Mutating a minibinder against a Leptospira thioesterase

The target was a thioesterase from Leptospira, or possibly one domain of it, with this sequence: MARIIIDIPDKLVFETSLSVRISDINFAGHLAHDAILTLTHECRARFFHSHGWTEINVEGKGIVVSDVAIVYKSEAFFPDDLQMRLYVDQISKKSFDMIYVITHKQDGKEIARAKTAIVFFDYSERKASSIPEVFLKVIQ

The starting design was a minibinder of 84 residues: HDEEWELRPTLLSNPPGHILMVTVTLTRRDGGQIVVLEFNFYSGDDDDFPLPYEAPDSAAALASREELEEAREIAREVLRELRR

The site centered on the target's strand from Val64 to Tyr72, flanked by His33, Leu37, Lys115 and loop residues such as Ile4 and Tyr123. The binder's third strand paired with that target strand through backbone hydrogen bonds, and the start of the binder's helix met the target's Asp67. All structures and binding changes here came from a computational model, and none was measured. Each round mutated the working design, meaning the best design up to that point.

In round 1, Asn40→Tyr was predicted to leave the binder about as able to bind the target. On the binder's third strand, Asn40 had hydrogen bonded to the backbone of the target's Val65. Tyrosine gave up that bond, kept the backbone pairing with target Ser66 and lay against target residues Val65 to Val68, perhaps an even trade. The mutation was not kept.

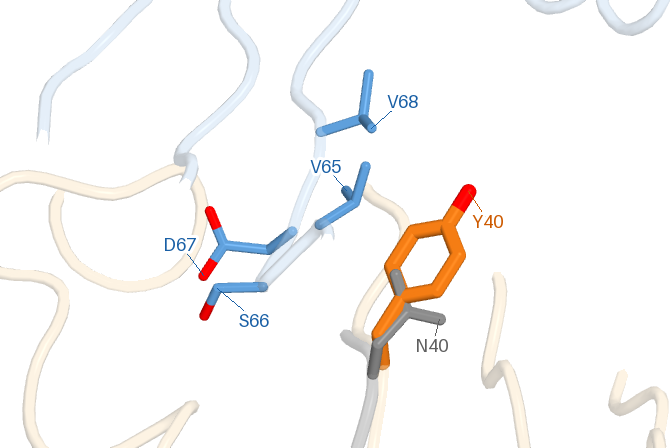
Asn40→Tyr beside the target's Val65 to Val68, with the old side chain in gray, the new one in orange and target residues in blue. Only one of the repeated predictions is pictured each time, with dashes for its possible hydrogen bonds; the text follows the consensus of the predictions, so the two can differ.

Round 2 tried Ser58→Ala, and the model suggested that binding would improve. At the start of the binder's helix, serine had hydrogen bonded to the target's Asp67 and touched its Lys115. Alanine bonded to Asp67 through its backbone instead and rested against target Asp67, Val68 and Lys115, while the binder's Ala60 gained a backbone bond to Asp67. The first turn of a helix has free NH groups that suit a carboxylate, and the smaller side chain probably let them approach. This became the working design.

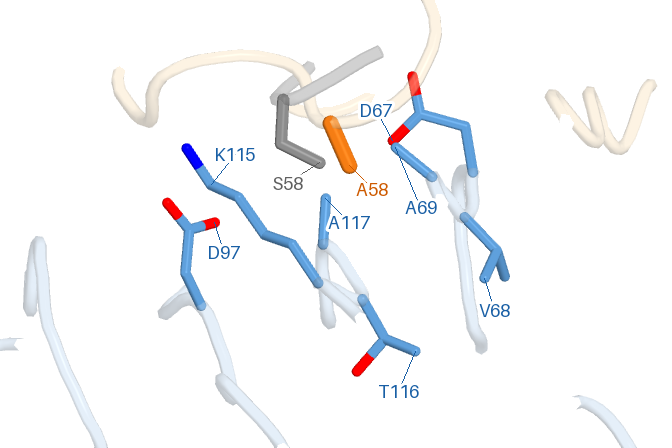
Ser58→Ala near the target's Asp67, Val68 and Lys115.

With Gln33→Phe, Phe49→Leu, Ala59→Glu and Ala60→Arg in round 3, the complex was expected to be far less stable. The model could not place this variant reliably, so its contacts were unknown. The binder's Gln33 had touched target Val71, its loop residue Phe49 had no lasting contact, and both alanines had bonded to target Asp67. Glutamate might have repelled that aspartate, but no mutation could be blamed individually. All were dropped.

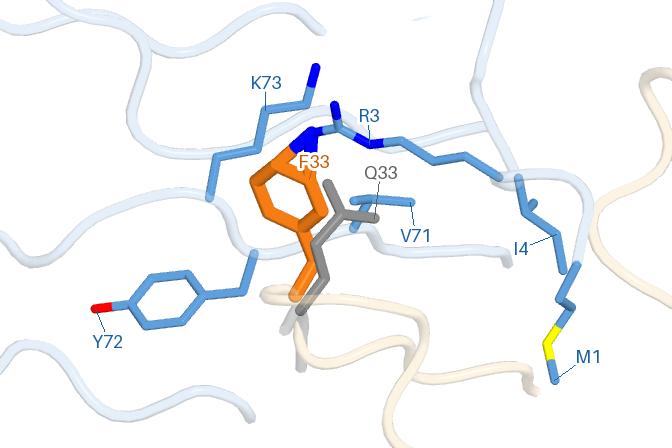
Gln33→Phe near the target's Arg3, Val71 and Tyr72.

After Ile34→Trp, Val35→Leu, Phe39→Arg and Ala58→Ile in round 4, predicted affinity was much lower, and the set was discarded. On the binder's third strand, Ile34 had lain against target His33 and Tyr72, Val35 had met target Ile4, and Phe39 had only grazed the target. No dependable pose emerged. Crowding by tryptophan, or by isoleucine in the snug place of Ala58, was one possible cause.

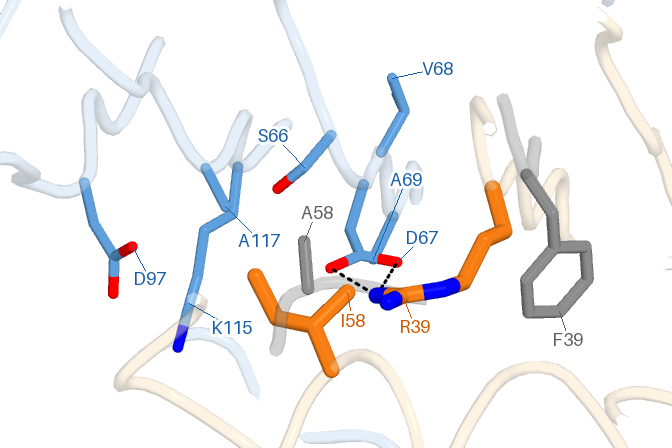
Ala58→Ile and Phe39→Arg near the target's Ser66, Asp67 and Lys115.

The round 5 variant, with Leu37→Tyr, Pro50→Glu, Glu54→Arg and Ala60→Gly, was thought to be far less able to bind and was set aside. The binder's Leu37 had touched target Ala69, while its loop residues Pro50 and Glu54 had no persistent partners. Losing a proline and putting glycine in the helix may have loosened the binder, though its placement was too uncertain to tell.

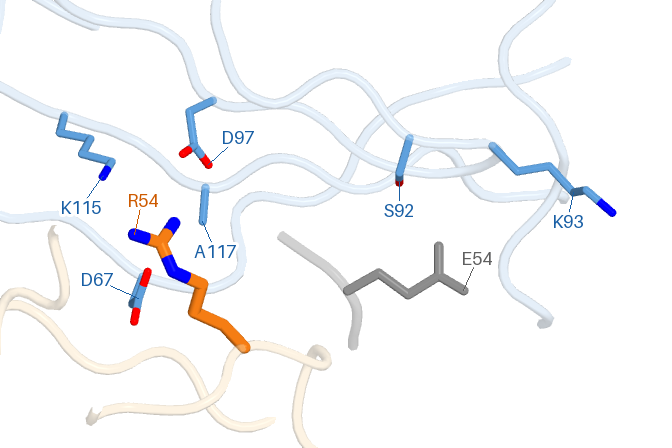
Glu54→Arg, with the variant laid onto the earlier design's pose, near the target's Ser92, Lys93 and Asp97.

Round 6 combined Val35→Phe, Pro52→Arg, Asp57→His and Ala59→His, which in the model severely compromised binding. The binder's Val35 and Ala59 had met target Ile4 and Asp67 respectively, and its loop residue Pro52 had skimmed target Ser66 and Val119. Replacing Asp57 removed a negative charge near target Asp67, but any benefit may have been swamped by the added bulk. The variant found no convincing pose and was rejected.

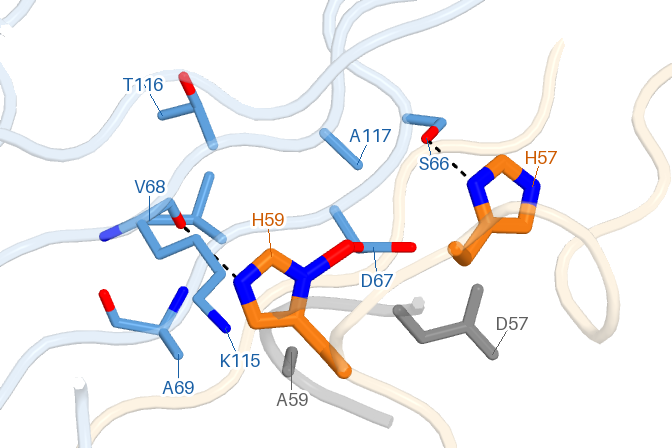
Ala59→His and Asp57→His near the target's Asp67, Val68 and Lys115.

With Phe39→Tyr alone in round 7, the complex was predicted to be much less stable, and no trustworthy pose remained. The binder's Phe39 had only brushed target Ser66 and Asp67, so the contacts did not explain why adding a hydroxyl cost so much. The ring may have supported the binder's own fold. Phenylalanine stayed.

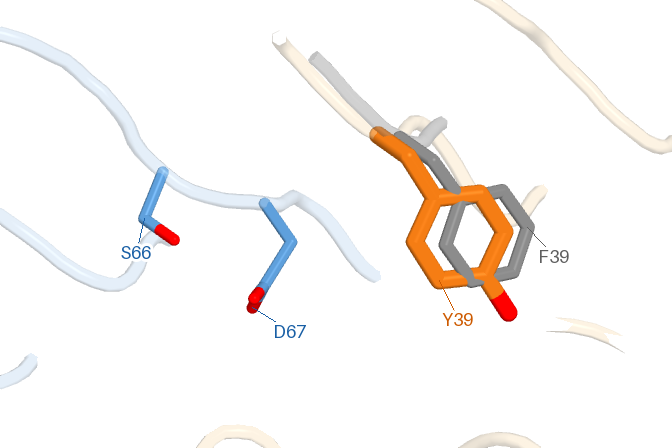
Phe39→Tyr beside the target's Ser66 and Asp67.

After Glu38→Ile in round 8, computed affinity was about the same. Both residues paired with the backbone of target Val68 and touched its side chain, and isoleucine also reached the target's Leu37. A branched, nonpolar residue suits a strand facing such neighbors, but the extra contact brought no clear gain, and the working design was unchanged.

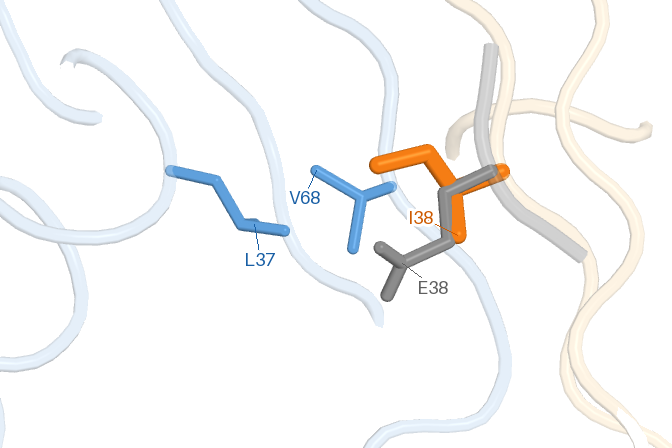
Glu38→Ile beside the target's Leu37 and Val68.

In round 9, Leu51→Lys was thought to leave the binder just as able to bind. Leucine and lysine at this binder loop position each made only glancing contact with target Ser66, so the new charge apparently mattered little. It was not adopted.

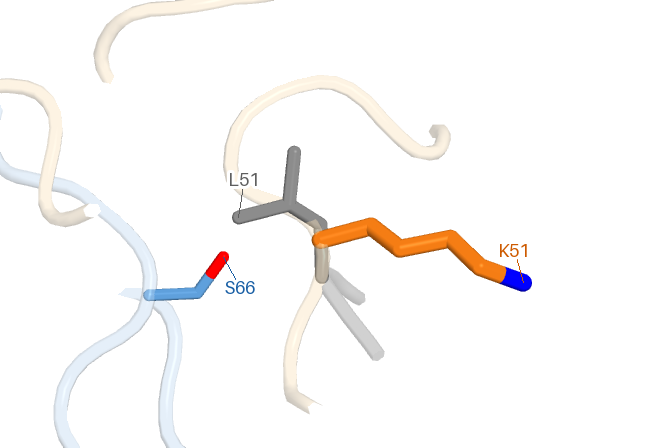
Leu51→Lys near the target's Ser66.

Round 10 brought Ile34→Val, Tyr42→Lys, Leu51→Phe and Ala59→Asp, with binding expected to be badly compromised. The set removed the binder's Tyr42, which had covered target Val64 and bonded to the backbone of target Val65. It also trimmed the side chain facing target His33 and Tyr72, changed a peripheral loop residue and put an acid where alanine had met target Asp67. Without a reliable pose these effects could not be separated, and none of the mutations was kept.

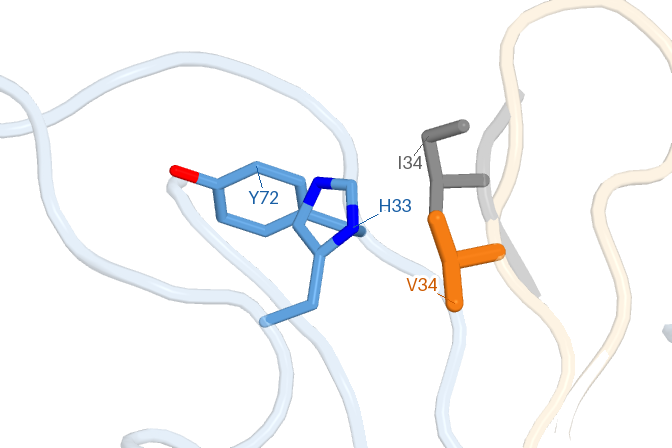
Ile34→Val beside the target's His33 and Tyr72.

Round 11 returned to Asn40→Tyr, now alongside Ala58, and the modelled complex was less stable. Tyrosine again lost the bond to target Val65, and this time it did not lie against target Asp67. The binder's Ile19 also lost its packing against target Phe121, as did its Glu38 against target Val68. The ring, tolerated in round 1, seemed to fit less well once the helix had settled onto Asp67. Asparagine stayed.

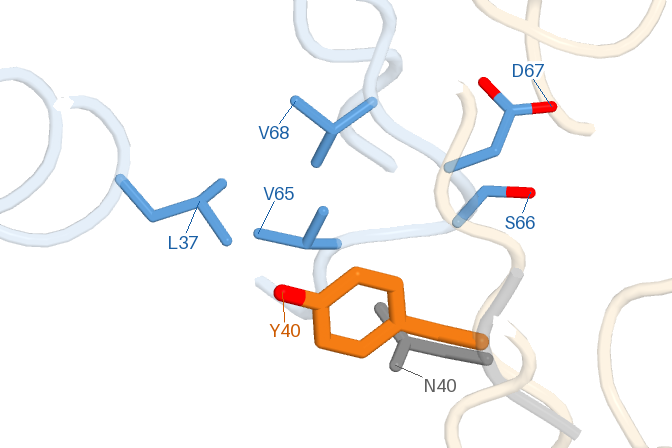
Asn40→Tyr near the target's Leu37 and Val65 to Val68.

After Val36→Ile, Glu38→Phe, Tyr53→Leu and Pro56→Thr in round 12, predicted affinity fell sharply, and the set was dropped. The binder's Val36 and Glu38 had paired with target Ile70 and Val68. In its loop, Pro56 had touched target Gln90, while Tyr53 had no regular partner. Larger strand residues or a reshaped loop could have been responsible, but the pose was too doubtful to say.

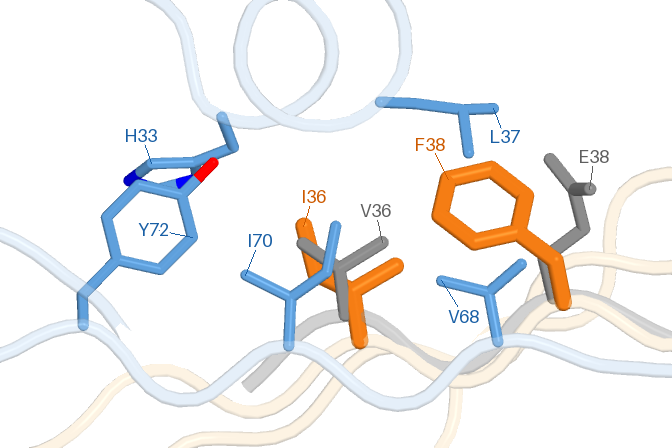
Val36→Ile and Glu38→Phe near the target's Leu37, Val68, Ile70 and Tyr72.

The round 13 variant, carrying Val35→Leu, Glu38→Val, Phe49→Tyr and Ala59→Tyr, was judged by the model far less able to bind and could not be placed with confidence. It altered the binder residues facing target Ile4, Val68 and Asp67, plus a loop residue with no steady partner. Since isoleucine had been tolerated at position 38, valine seemed a less likely cause than a large ring at the helix tip, though neither was tested alone. The working design stood.

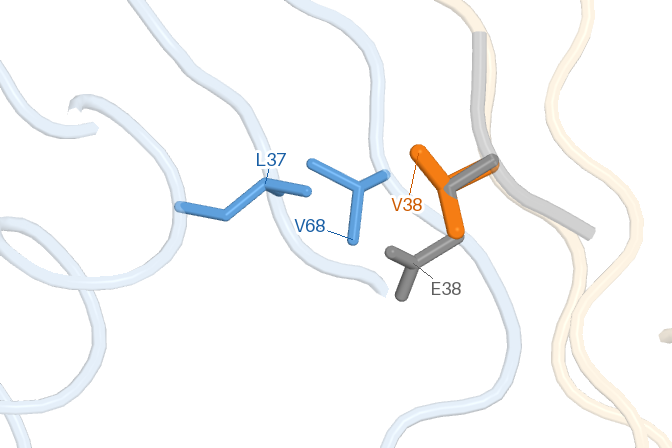
Glu38→Val beside the target's Leu37 and Val68.

Round 14 tried Leu51→Ala, which was predicted to compromise binding. The faint contact with target Ser66 vanished, and the binder's Ala58 no longer nestled against target Asp67 and Val68. Binder Asp30 also lost its packing on target Ile4, although binder His18 gained a backbone bond to target Arg126. Because lysine had been tolerated, a long side chain here may have helped hold the loop and helix in position. Leucine was retained.

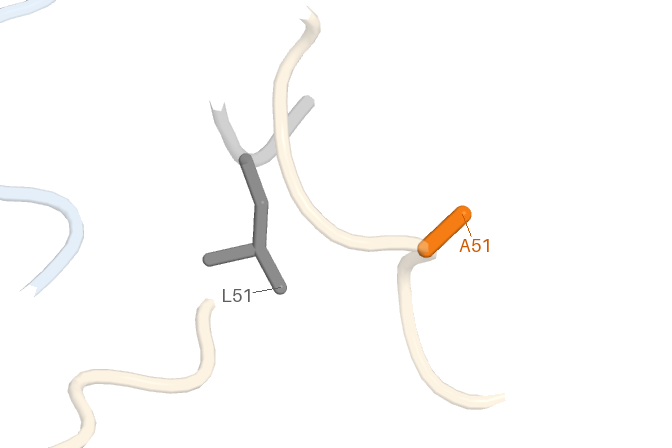
Leu51→Ala, with the old binder laid onto the new pose and no target residue close enough to be drawn.

With Pro15→Arg, His18→Arg, Ile34→Leu and Asp57→Ser in round 15, the complex was expected to be more stable. In a binder loop, Arg15 reached target Tyr123, which proline had not, while Arg18, like the histidine, only grazed target Arg126. Leu34 preserved the contacts with target His33 and Tyr72. Just before the helix, Asp57 had sat near the like charge of target Asp67, whereas serine bonded to target Asp97 and, through its backbone, to target Asp67 and Lys115. Relief of that repulsion was a plausible contributor, but the credit belonged to the set, which entered the working design whole.

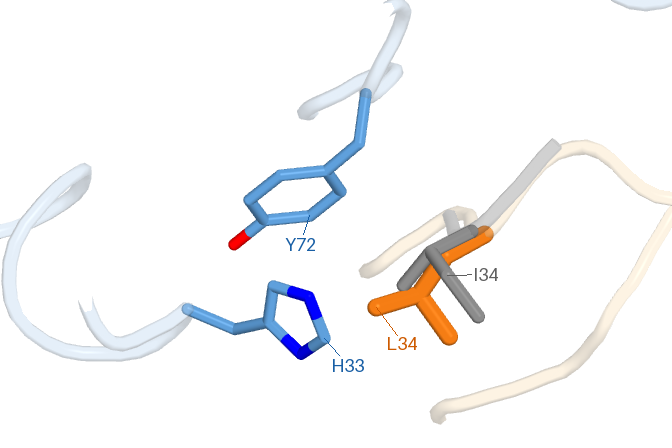
Ile34→Leu beside the target's His33 and Tyr72.

After Arg28→Ala, Asp30→Ile, Phe39→Lys and Glu54→Met in round 16, computed affinity was far lower, with no credible pose. On the binder's second strand, Asp30 had touched target Met1 and Ile4. The other replaced residues had scarcely reached the target. Losing Phe39 might have been enough, given round 7, but the other mutations could also have contributed. The set was discarded.

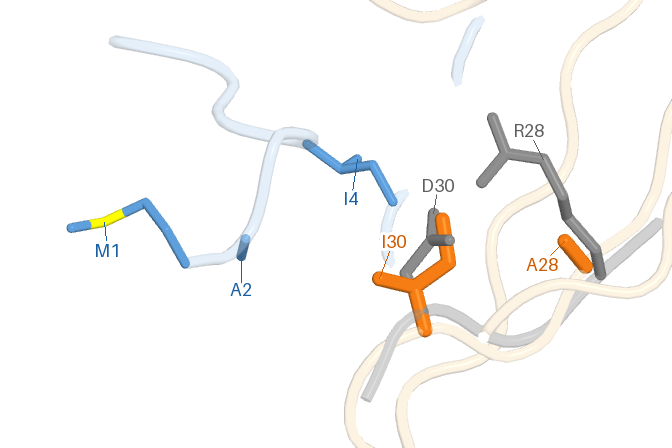
Asp30→Ile and Arg28→Ala near the target's Met1, Ala2 and Ile4.

In round 17, Val36→Thr, Leu37→Phe and Glu38→Ile were predicted to leave the binder better able to bind. Thr36 kept valine's branched shape and its pairing with target Ile70, while adding a hydrogen bond to target Tyr72. Phe37 extended the contact with target Ala69 to target Ile4, and Ile38 again reached target Leu37. Elsewhere, binder Asp30 bonded to the backbone of target Ile4, and binder Ser57 traded its bond to target Asp97 and its backbone bond to target Asp67 for a side-chain bond to Asp67. Glu38→Ile alone had been neutral earlier, so the gain probably involved its companions. All three were carried forward.

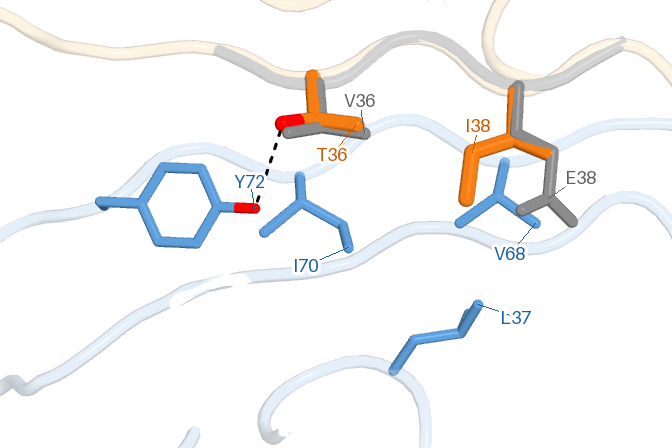
Val36→Thr and Glu38→Ile near the target's Leu37, Val68, Ile70 and Tyr72.

That design, combining the mutations of rounds 2, 15 and 17, was the best overall, with a confidently modelled interface and far better predicted binding than the start. Its sequence was: HDEEWELRPTLLSNRPGRILMVTVTLTRRDGGQLVTFIFNFYSGDDDDFPLPYEAPSAAAALASREELEEAREIAREVLRELRR

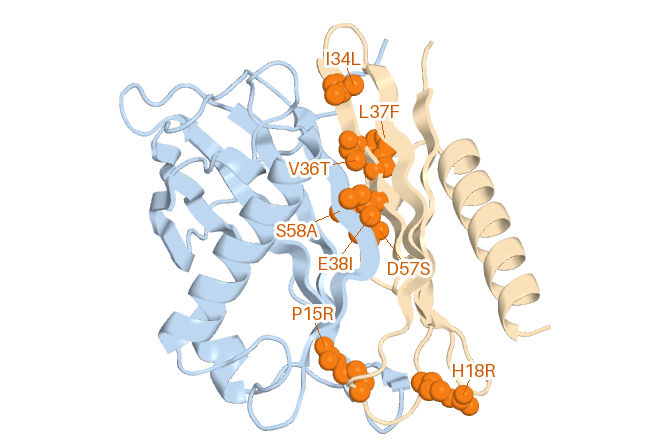
The final complex, with the target in pale blue, the binder in pale orange and side chains that differ from the start as orange spheres.

The predictions favored a binder strand paired with the target's Ser66, Val68, Ile70 and Tyr72. Along it, the preferred design had leucine at position 34 against target His33 and Tyr72, threonine at 36 bonding to Tyr72, and nonpolar residues at 35, 37 and 38 covering target Ile4, Ala69, Val68 and Leu37. Asn40 and Tyr42 bonded to the backbone of target Val65, and the binder's Arg15 lay against target Tyr123, though most of these choices were never tested singly.

The predictions also favored small, uncharged residues at binder positions 57 to 60, offering hydrogen bonds to the target's Asp67, with the clearest evidence for alanine at 58. Every variant with a bulky or charged replacement at 58 to 60 fared badly, although always alongside other mutations. The single mutations argued for keeping Phe39, Asn40 and a long side chain at 51, and against assuming that a residue with little target contact was free to change.